# Mutations in an antibody Fv against a VapC family toxin

The target is a type II toxin-antitoxin system VapC family toxin from an unclassified Rhizobium.

Target sequence: MSVIIDTNVLVRAIVQDNAEEAERAMAVLAAHEVVIPNQTFCELIWVLGRVYKLSHGELIGVVSAWSDTEGVVVDTAAVAAGLAIMKRGGDFADGIVAFEGRRMGGSVLATFDRRAARILADEGNECILV

Starting Fv, numbered sequentially along each chain: VH: EVQLQESGPSLVKPSQTLSLTCSVTGDSISILFWSWIRKFPGNKLEYMGYIILFAGKDYHPSLKSRISITRDTSKNQYYLQLNSVTTEDTATYYCASFSNPVWGAGTTVTVSS VL: DIVLTQSPATLSVTPGDSVSLSCRASQSVDEYLHWYQQKSHESPRLLIKYAKELASGIPSRFSGSGSGTDFTLSINSVETEDFGMYFCQQGFEVHFTFGGGTKLEIK

Predicted structure:
Amino acid sequence: MSVIIDTNVLVRAIVQDNAEEAERAMAVLAAHEVVIPNQTFCELIWVLGRVYKLSHGELIGVVSAWSDTEGVVVDTAAVAAGLAIMKRGGDFADGIVAFEGRRMGGSVLATFDRRAARILADEGNECILV
Amino acid sequence: EVQLQESGPSLVKPSQTLSLTCSVTGDSISILFWSWIRKFPGNKLEYMGYIILFAGKDYHPSLKSRISITRDTSKNQYYLQLNSVTTEDTATYYCASFSNPVWGAGTTVTVSS
Amino acid sequence: DIVLTQSPATLSVTPGDSVSLSCRASQSVDEYLHWYQQKSHESPRLLIKYAKELASGIPSRFSGSGSGTDFTLSINSVETEDFGMYFCQQGFEVHFTFGGGTKLEIK
């Protein structure tokens, strides 16, 4: 049985700040093939960065480790796009948004963020500043 | 309070495998990354690698072919294994956490015939 | 790997002096630059995180500045307990790296 995993299950398993919840989360992850949607990854990165104060390199490590784990199914192309943006100092979610938007037929990302636009453009994503 | 303590041999012969243990005691809120860092004679620090819960790993490129970092959650321990050591691996070895860094006391390992 | 170059290698000062230690990165690390102190026979101690943020329990005579590639650790009025090694460390990439260190010693 393949199980779709939400953000809180991953946070409990990764952070280990509640031993009983962490054990239950780990048991689910170990017992099944798991599917991690792009939204779950984006939410996970936000929580780990803002709430748990992980550094940029630690956040890259979390996404990479989970996407490379046997029995874990991810949107490989989208995650790769998100990681490429992060490795340039950008935000994972911006890479995911750009990738998913293009897959849906979008061609240009509109953003207020000049730095994000520069990083996205360096990875081949056209942007316009609003 | 979380405490980290390294243990293992203080002397290892060239070409052998160095094996170190990091023991974790005290109340841990969370430790996402378990890492090994070493300090060479001359005060140079080298980040060796880490393990994330569930076996996510990353190693320094220069060590990748001969390093292994593993964990035993039932014992609250994690381990460093460094294969094929040379005298250049003589260092003080530390285990450390990342997000709110706590360092072990360090253990000095000499690689000598 | 991101190379961190610390200067000077050694800084000889008298207690009461104010000093600045430099760390330069081979590429931008944004604000993901941390400073550690290591005294003889002790484990490293975090002083400054994210370039400018004073770690818990660290005296206010320590401060950090910079972003991108150029970073500075400042010690206002050095005290005798401040002598030792100082390292910068980048957390921008997964393969974290340290600078070569600055030794702060008594003149």

All structures and binding effects described here are computed predictions, not measurements.

## Heavy-chain loops and light CDR-L3

With heavy I29S + heavy I52L + light V94A, predicted affinity rises over the starting design. Heavy S29 still lies against target D17, while heavy residue 52 shifts from target G61 to V62, a plausible hydrophobic partner for leucine. Light A94 only grazes target G57 and I60, where valine packed. No mutation can be credited alone, and all three enter the template, the best design so far.

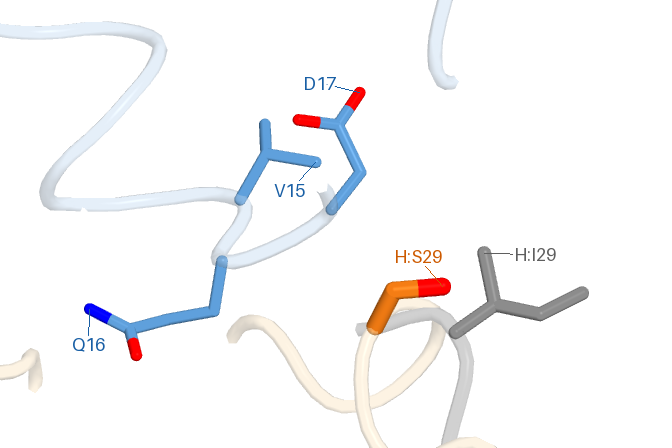
Heavy I29S beside target V15, Q16 and D17, with the old side chain gray, the new one orange and target residues blue. Throughout, dashed lines are the polar contacts of just the one model drawn; the description keeps to bonds found in a majority of the models.

Light G91S is expected to enhance affinity. The backbone hydrogen bond to target G57 persists, and serine now bonds to target S55 through both backbone and side chain. Nearby, light Y32 gains packing on target S55, and light F92 gains a backbone bond to target G57. A small hydroxyl probably suits this polar site at the start of a target helix, outweighing contacts lost elsewhere. The mutant becomes the template.

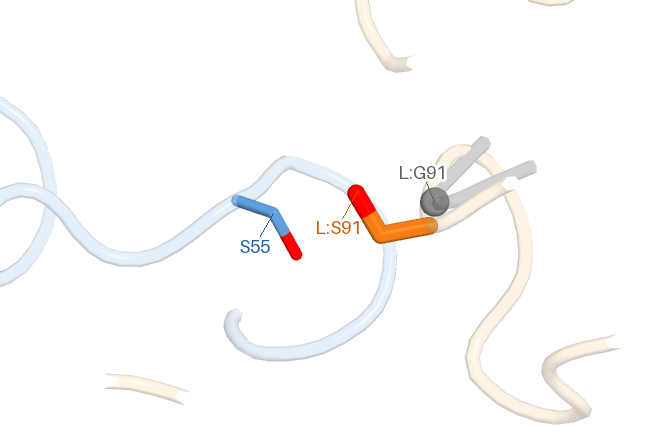
Light G91S beside target S55.

Heavy L52V + heavy F54R + heavy S99K + light Y50L is predicted to impair binding. Heavy V52 loses target V62, and heavy R54 leaves target M26, whose nonpolar surroundings probably disfavor a charge. Light L50 gives up tyrosine's hydrogen bond to the target K53 backbone. Gains such as a bond from heavy K99 to the target Y52 backbone apparently do not compensate, and the template stays.

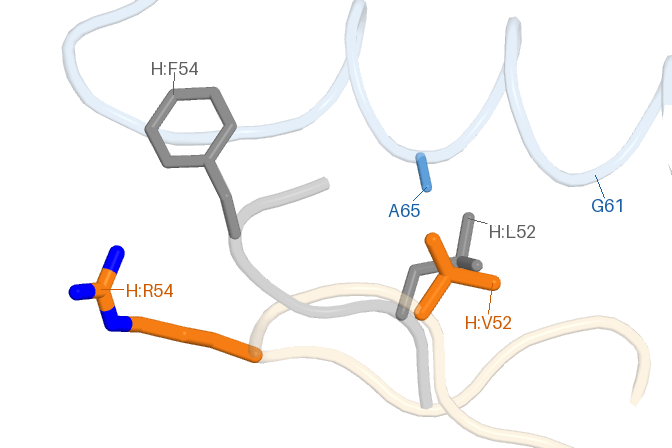
Heavy F54R + heavy L52V near target G61 and A65, with the old binder laid onto the new pose.

Light F92L leaves predicted affinity about the same. Leucine rests on target K87, replacing phenylalanine's packing on H56 and G89 and its backbone bond to G57. Other light-chain contacts with target K53 and S55 disappear while heavy CDR-H1 gains packing, so the changes may cancel. The mutation is not adopted here.

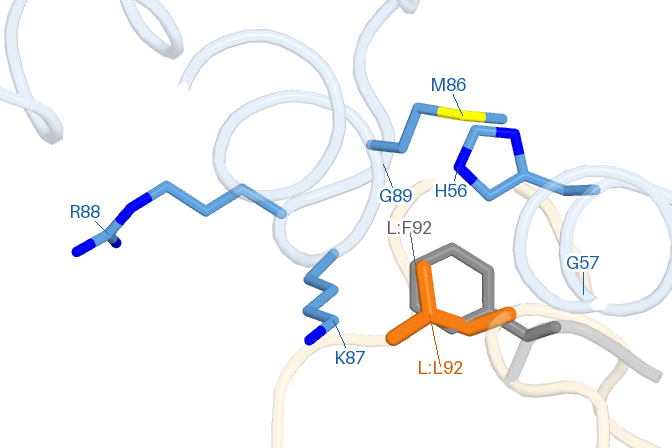
Light F92L among target H56, G57 and M86 to G89.

Heavy L52P makes the modelled interaction much weaker and is discarded. Leucine sits against target V62 and A65 in the template, whereas the mutant cannot be placed reliably on the target. Proline may both remove that packing and distort CDR-H2 by restricting its backbone.

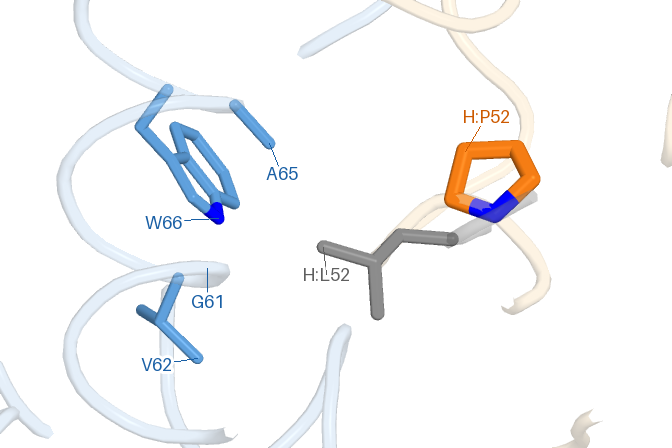
Heavy L52P near target G61, V62, A65 and W66.

## The aromatic residues of CDR-H1 and CDR-L1 and their neighbors

For heavy F33V + heavy G56Q + light Y32A + light F96K, predicted affinity falls sharply. In the template, heavy F33 covers target E58 and V62, light Y32 meets target S55 and H56, and light F96 meets target G57 and E58. Heavy G56 is peripheral. Removing these rings together may cost too much packing, but the mutant's binding geometry is too uncertain to confirm this. The template is retained.

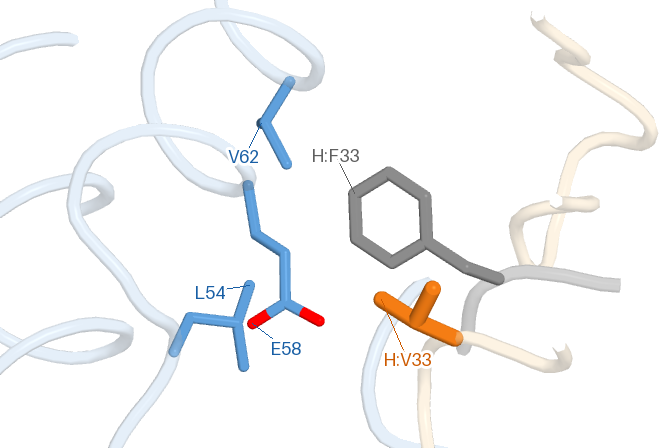
Heavy F33V near target L54, E58 and V62.

Light D30G + light Y32I + light Y50H is expected to hurt considerably and is also dropped. It replaces residues that supply a salt bridge to target R115, packing on S55 and H56, and a hydrogen bond to the K53 backbone. No dependable complex emerges, so which loss matters most is unclear.

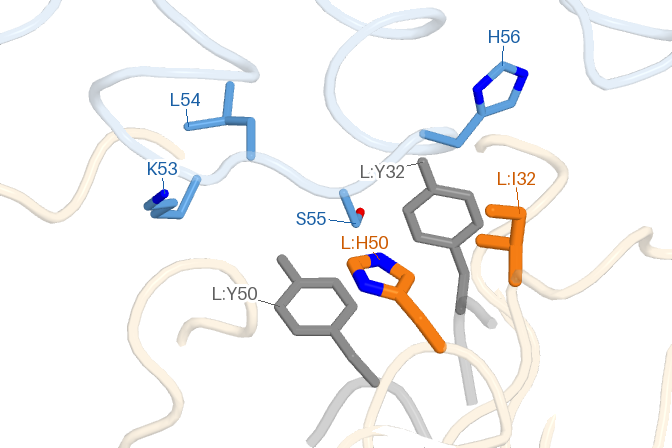
Light Y32I + light Y50H beside target K53 to H56.

The modelled interaction gets weaker with heavy L32F + heavy F33P + heavy F54P + light F92M, leaving the template unchanged. Every new residue still touches the target, and heavy P54 reaches target A13, I14 and W66 as well as M26. However, light M92 lacks the backbone bond to target G57, light Y50 loses its bond to target K53, and the light S91 backbone releases target S55. These losses, or strain from the prolines, may outweigh the added packing.

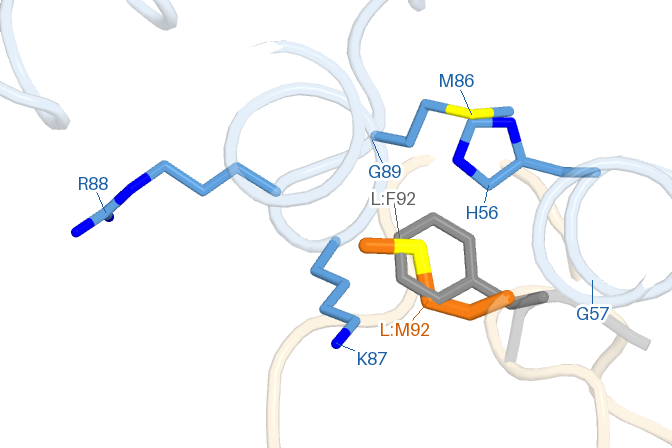
Light F92M among target H56, G57 and M86 to G89.

Light Y32P alone is predicted to impair binding severely and is rejected. Tyrosine lies against target S55 and H56, while proline only brushes S55. The ring probably matters, consistent with the mutants containing alanine or isoleucine here, although proline could also deform the loop.

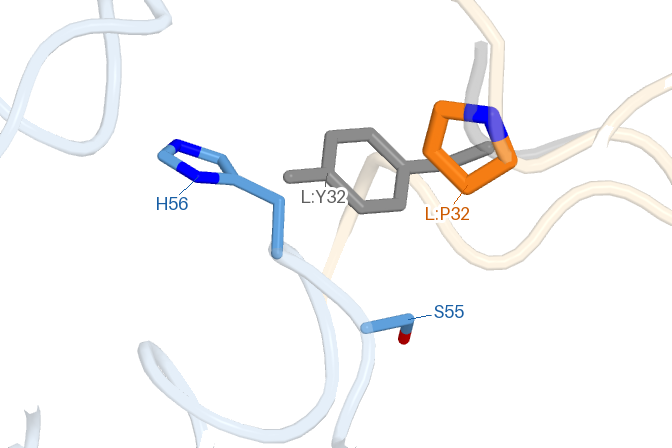
Light Y32P beside target S55 and H56.

## CDR-H2 and the light-chain edge near target R115

Heavy S29L + heavy L52I + heavy A55Y + light A94Y is expected to reduce affinity greatly. In the template, heavy S29 touches target Q16, and heavy L52, heavy A55 and light A94 fit against the target helix carrying I60, V62, A65 and W66. Tyrosines may be too bulky for the alanine sites, though the mutant yields no trustworthy structure to show a clash. None of these mutations is kept.

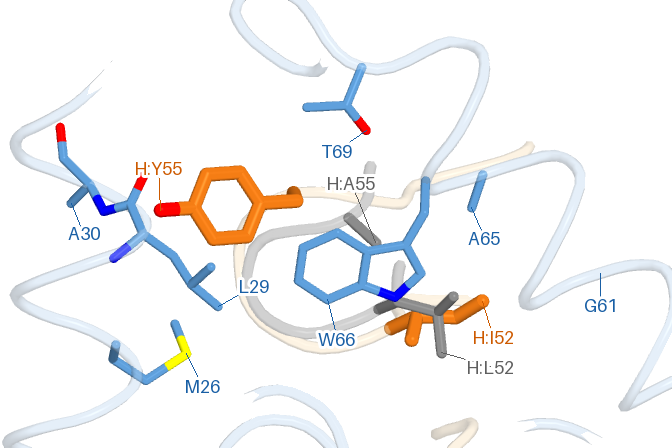
Heavy A55Y + heavy L52I near target M26, L29, G61, A65, W66 and T69.

With heavy L32V + heavy L53T + light D30S + light F92L, the modelled interaction gets stronger. Heavy V32 preserves packing on target I14 and L54. Heavy T53 leaves target M26, keeps Q16 and adds a hydrogen bond to the I14 backbone, which leucine's side chain cannot make. Light S30 trades the salt bridge with target R115 for a hydrogen bond, and light L92 makes only glancing contact. Light F92L was neutral alone, which points toward the other mutations or their combination. All four join the template.

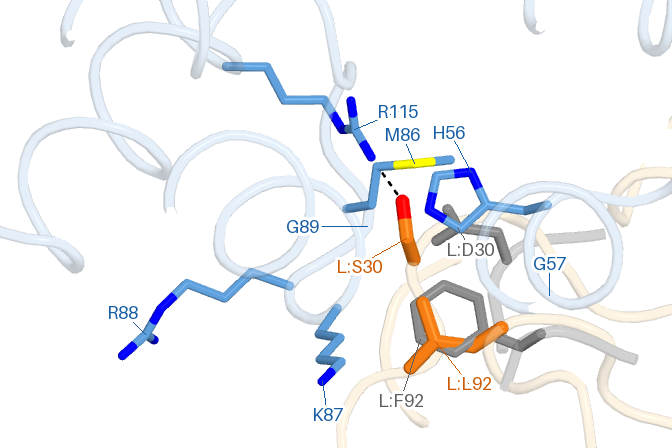
Light F92L + light D30S near target H56, G57, M86 to G89 and R115.

Predicted affinity falls with heavy L52I + light E31D + light F96S, so the template stands. Heavy I52 still meets target V62, but light D31 loses glutamate's salt bridge to target R115, plausibly because aspartate is too short. Light S96 leaves target S55 and E58, and heavy F33 slips off target V62. Any of these losses could contribute.

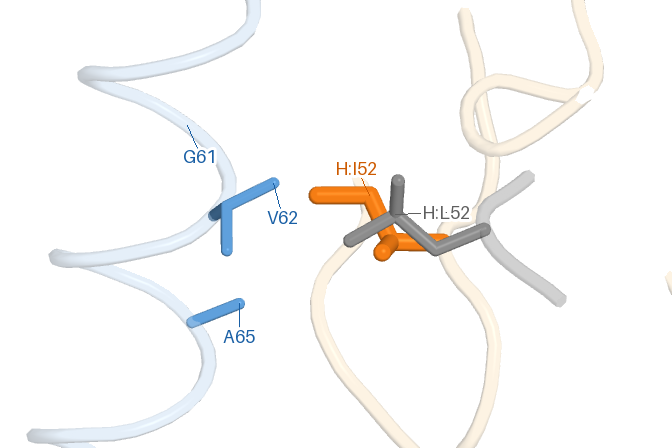
Heavy L52I near target G61, V62 and A65.

## CDR-L3 and the heavy-chain rim

Heavy S30T + heavy F98L + light H95I + light F96I is predicted to improve binding and becomes the template. Heavy T30 and light I95 make no lasting target contact, heavy L98 only skims target E58 as phenylalanine did, and light I96 loses the ring's packing on target S55 and E58. The contacts do not explain the gain.

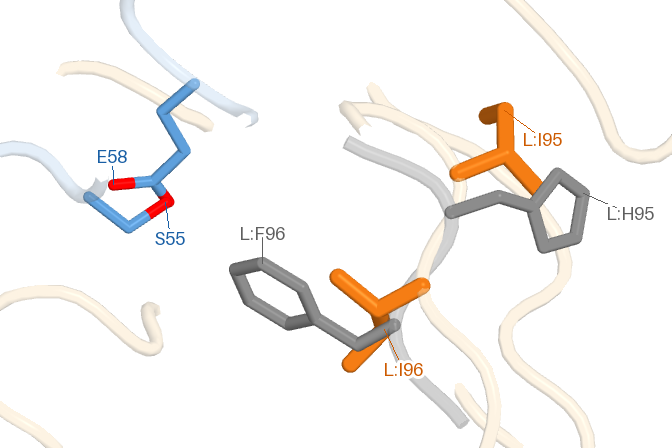
Light F96I + light H95I near target S55 and E58.

Heavy A55G + light S30N + light L92F + light E93G makes the modelled interaction far weaker and is not carried forward. Light F92 regains its packing and its backbone bond to target G57. However, light N30 loses serine's hydrogen bond to target R115, and light Y32 loses its bonds to target H56 and G89. That disruption may explain the drop. The glycines replace residues with little target contact, but could loosen their loops.

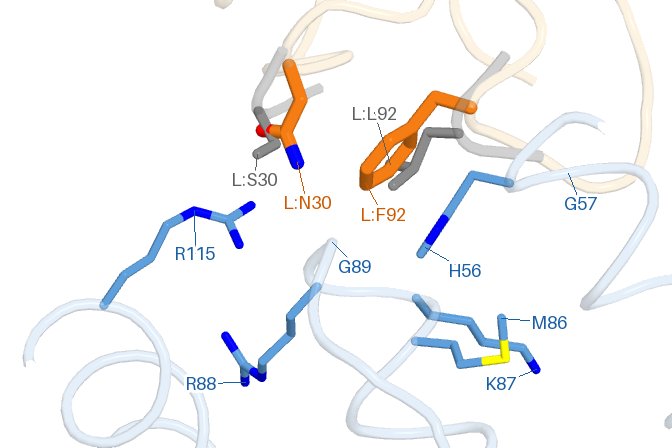
Light L92F + light S30N near target H56, G57, M86 to G89 and R115.

Heavy S29K + heavy T53S + light E93S has no clear effect on predicted affinity, and the template stays. Heavy K29 still rests on target D17 without forming a salt bridge. Heavy S53 keeps target Q16 and bonds to the I14 backbone, a bond that threonine no longer shows in this template. Light residue 93 remains marginal. These positions appear to tolerate such polar exchanges.

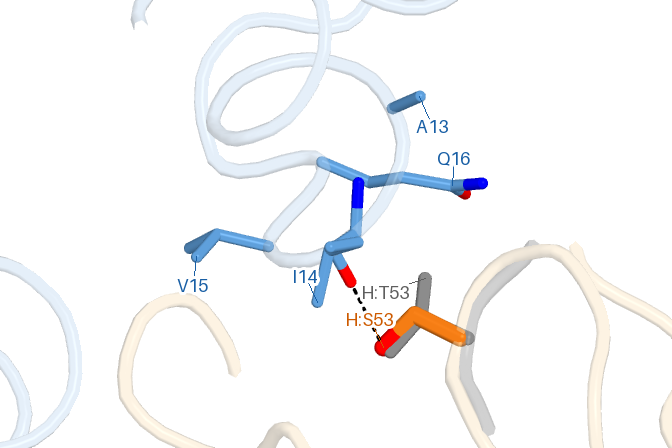
Heavy T53S beside target A13 to Q16.

## The whole interface

The best design carries heavy I29S + S30T + L32V + I52L + L53T + F98L and light D30S + G91S + F92L + V94A + H95I + F96I. Its predicted affinity is far above that of the starting Fv, and its interface is modelled with confidence.

Final Fv: VH: EVQLQESGPSLVKPSQTLSLTCSVTGDSSTIVFWSWIRKFPGNKLEYMGYILTFAGKDYHPSLKSRISITRDTSKNQYYLQLNSVTTEDTATYYCASLSNPVWGAGTTVTVSS VL: DIVLTQSPATLSVTPGDSVSLSCRASQSVSEYLHWYQQKSHESPRLLIKYAKELASGIPSRFSGSGSGTDFTLSINSVETEDFGMYFCQQSLEAIITFGGGTKLEIK

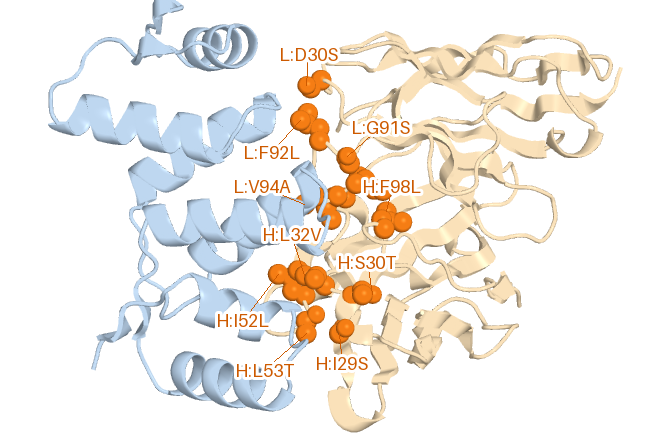
The final complex, with the target pale blue, the binder pale orange and side chains that differ from the start as orange spheres.

On the light chain, the predictions favor tyrosine at 32, packed against and hydrogen-bonded to target H56 and G89, and serine at 91, whose backbone bonds to target G57. Light G91S is the only gain isolated by a single mutation, although its bonds to target S55 are absent from the final model. Target R115 appears best served by a long acidic side chain at light 31, with serine sufficient at light 30. Light 92 and 96 need not be aromatic.

On the heavy chain, the predictions favor hydrophobic packing: V32 and F33 on target L54, F33 and L52 on target V62, and F54 on target M26, L29 and W66. Small polar residues at heavy 29 and 53 suit target D17 and Q16. These preferences rest mostly on combined mutations.

The predictions most clearly disfavor proline at heavy 52 or light 32. Less directly, they argue against stripping the rings from light 32 and heavy 33, placing a charge at heavy 54, shortening light E31, or adding bulk at heavy 55 and light 94.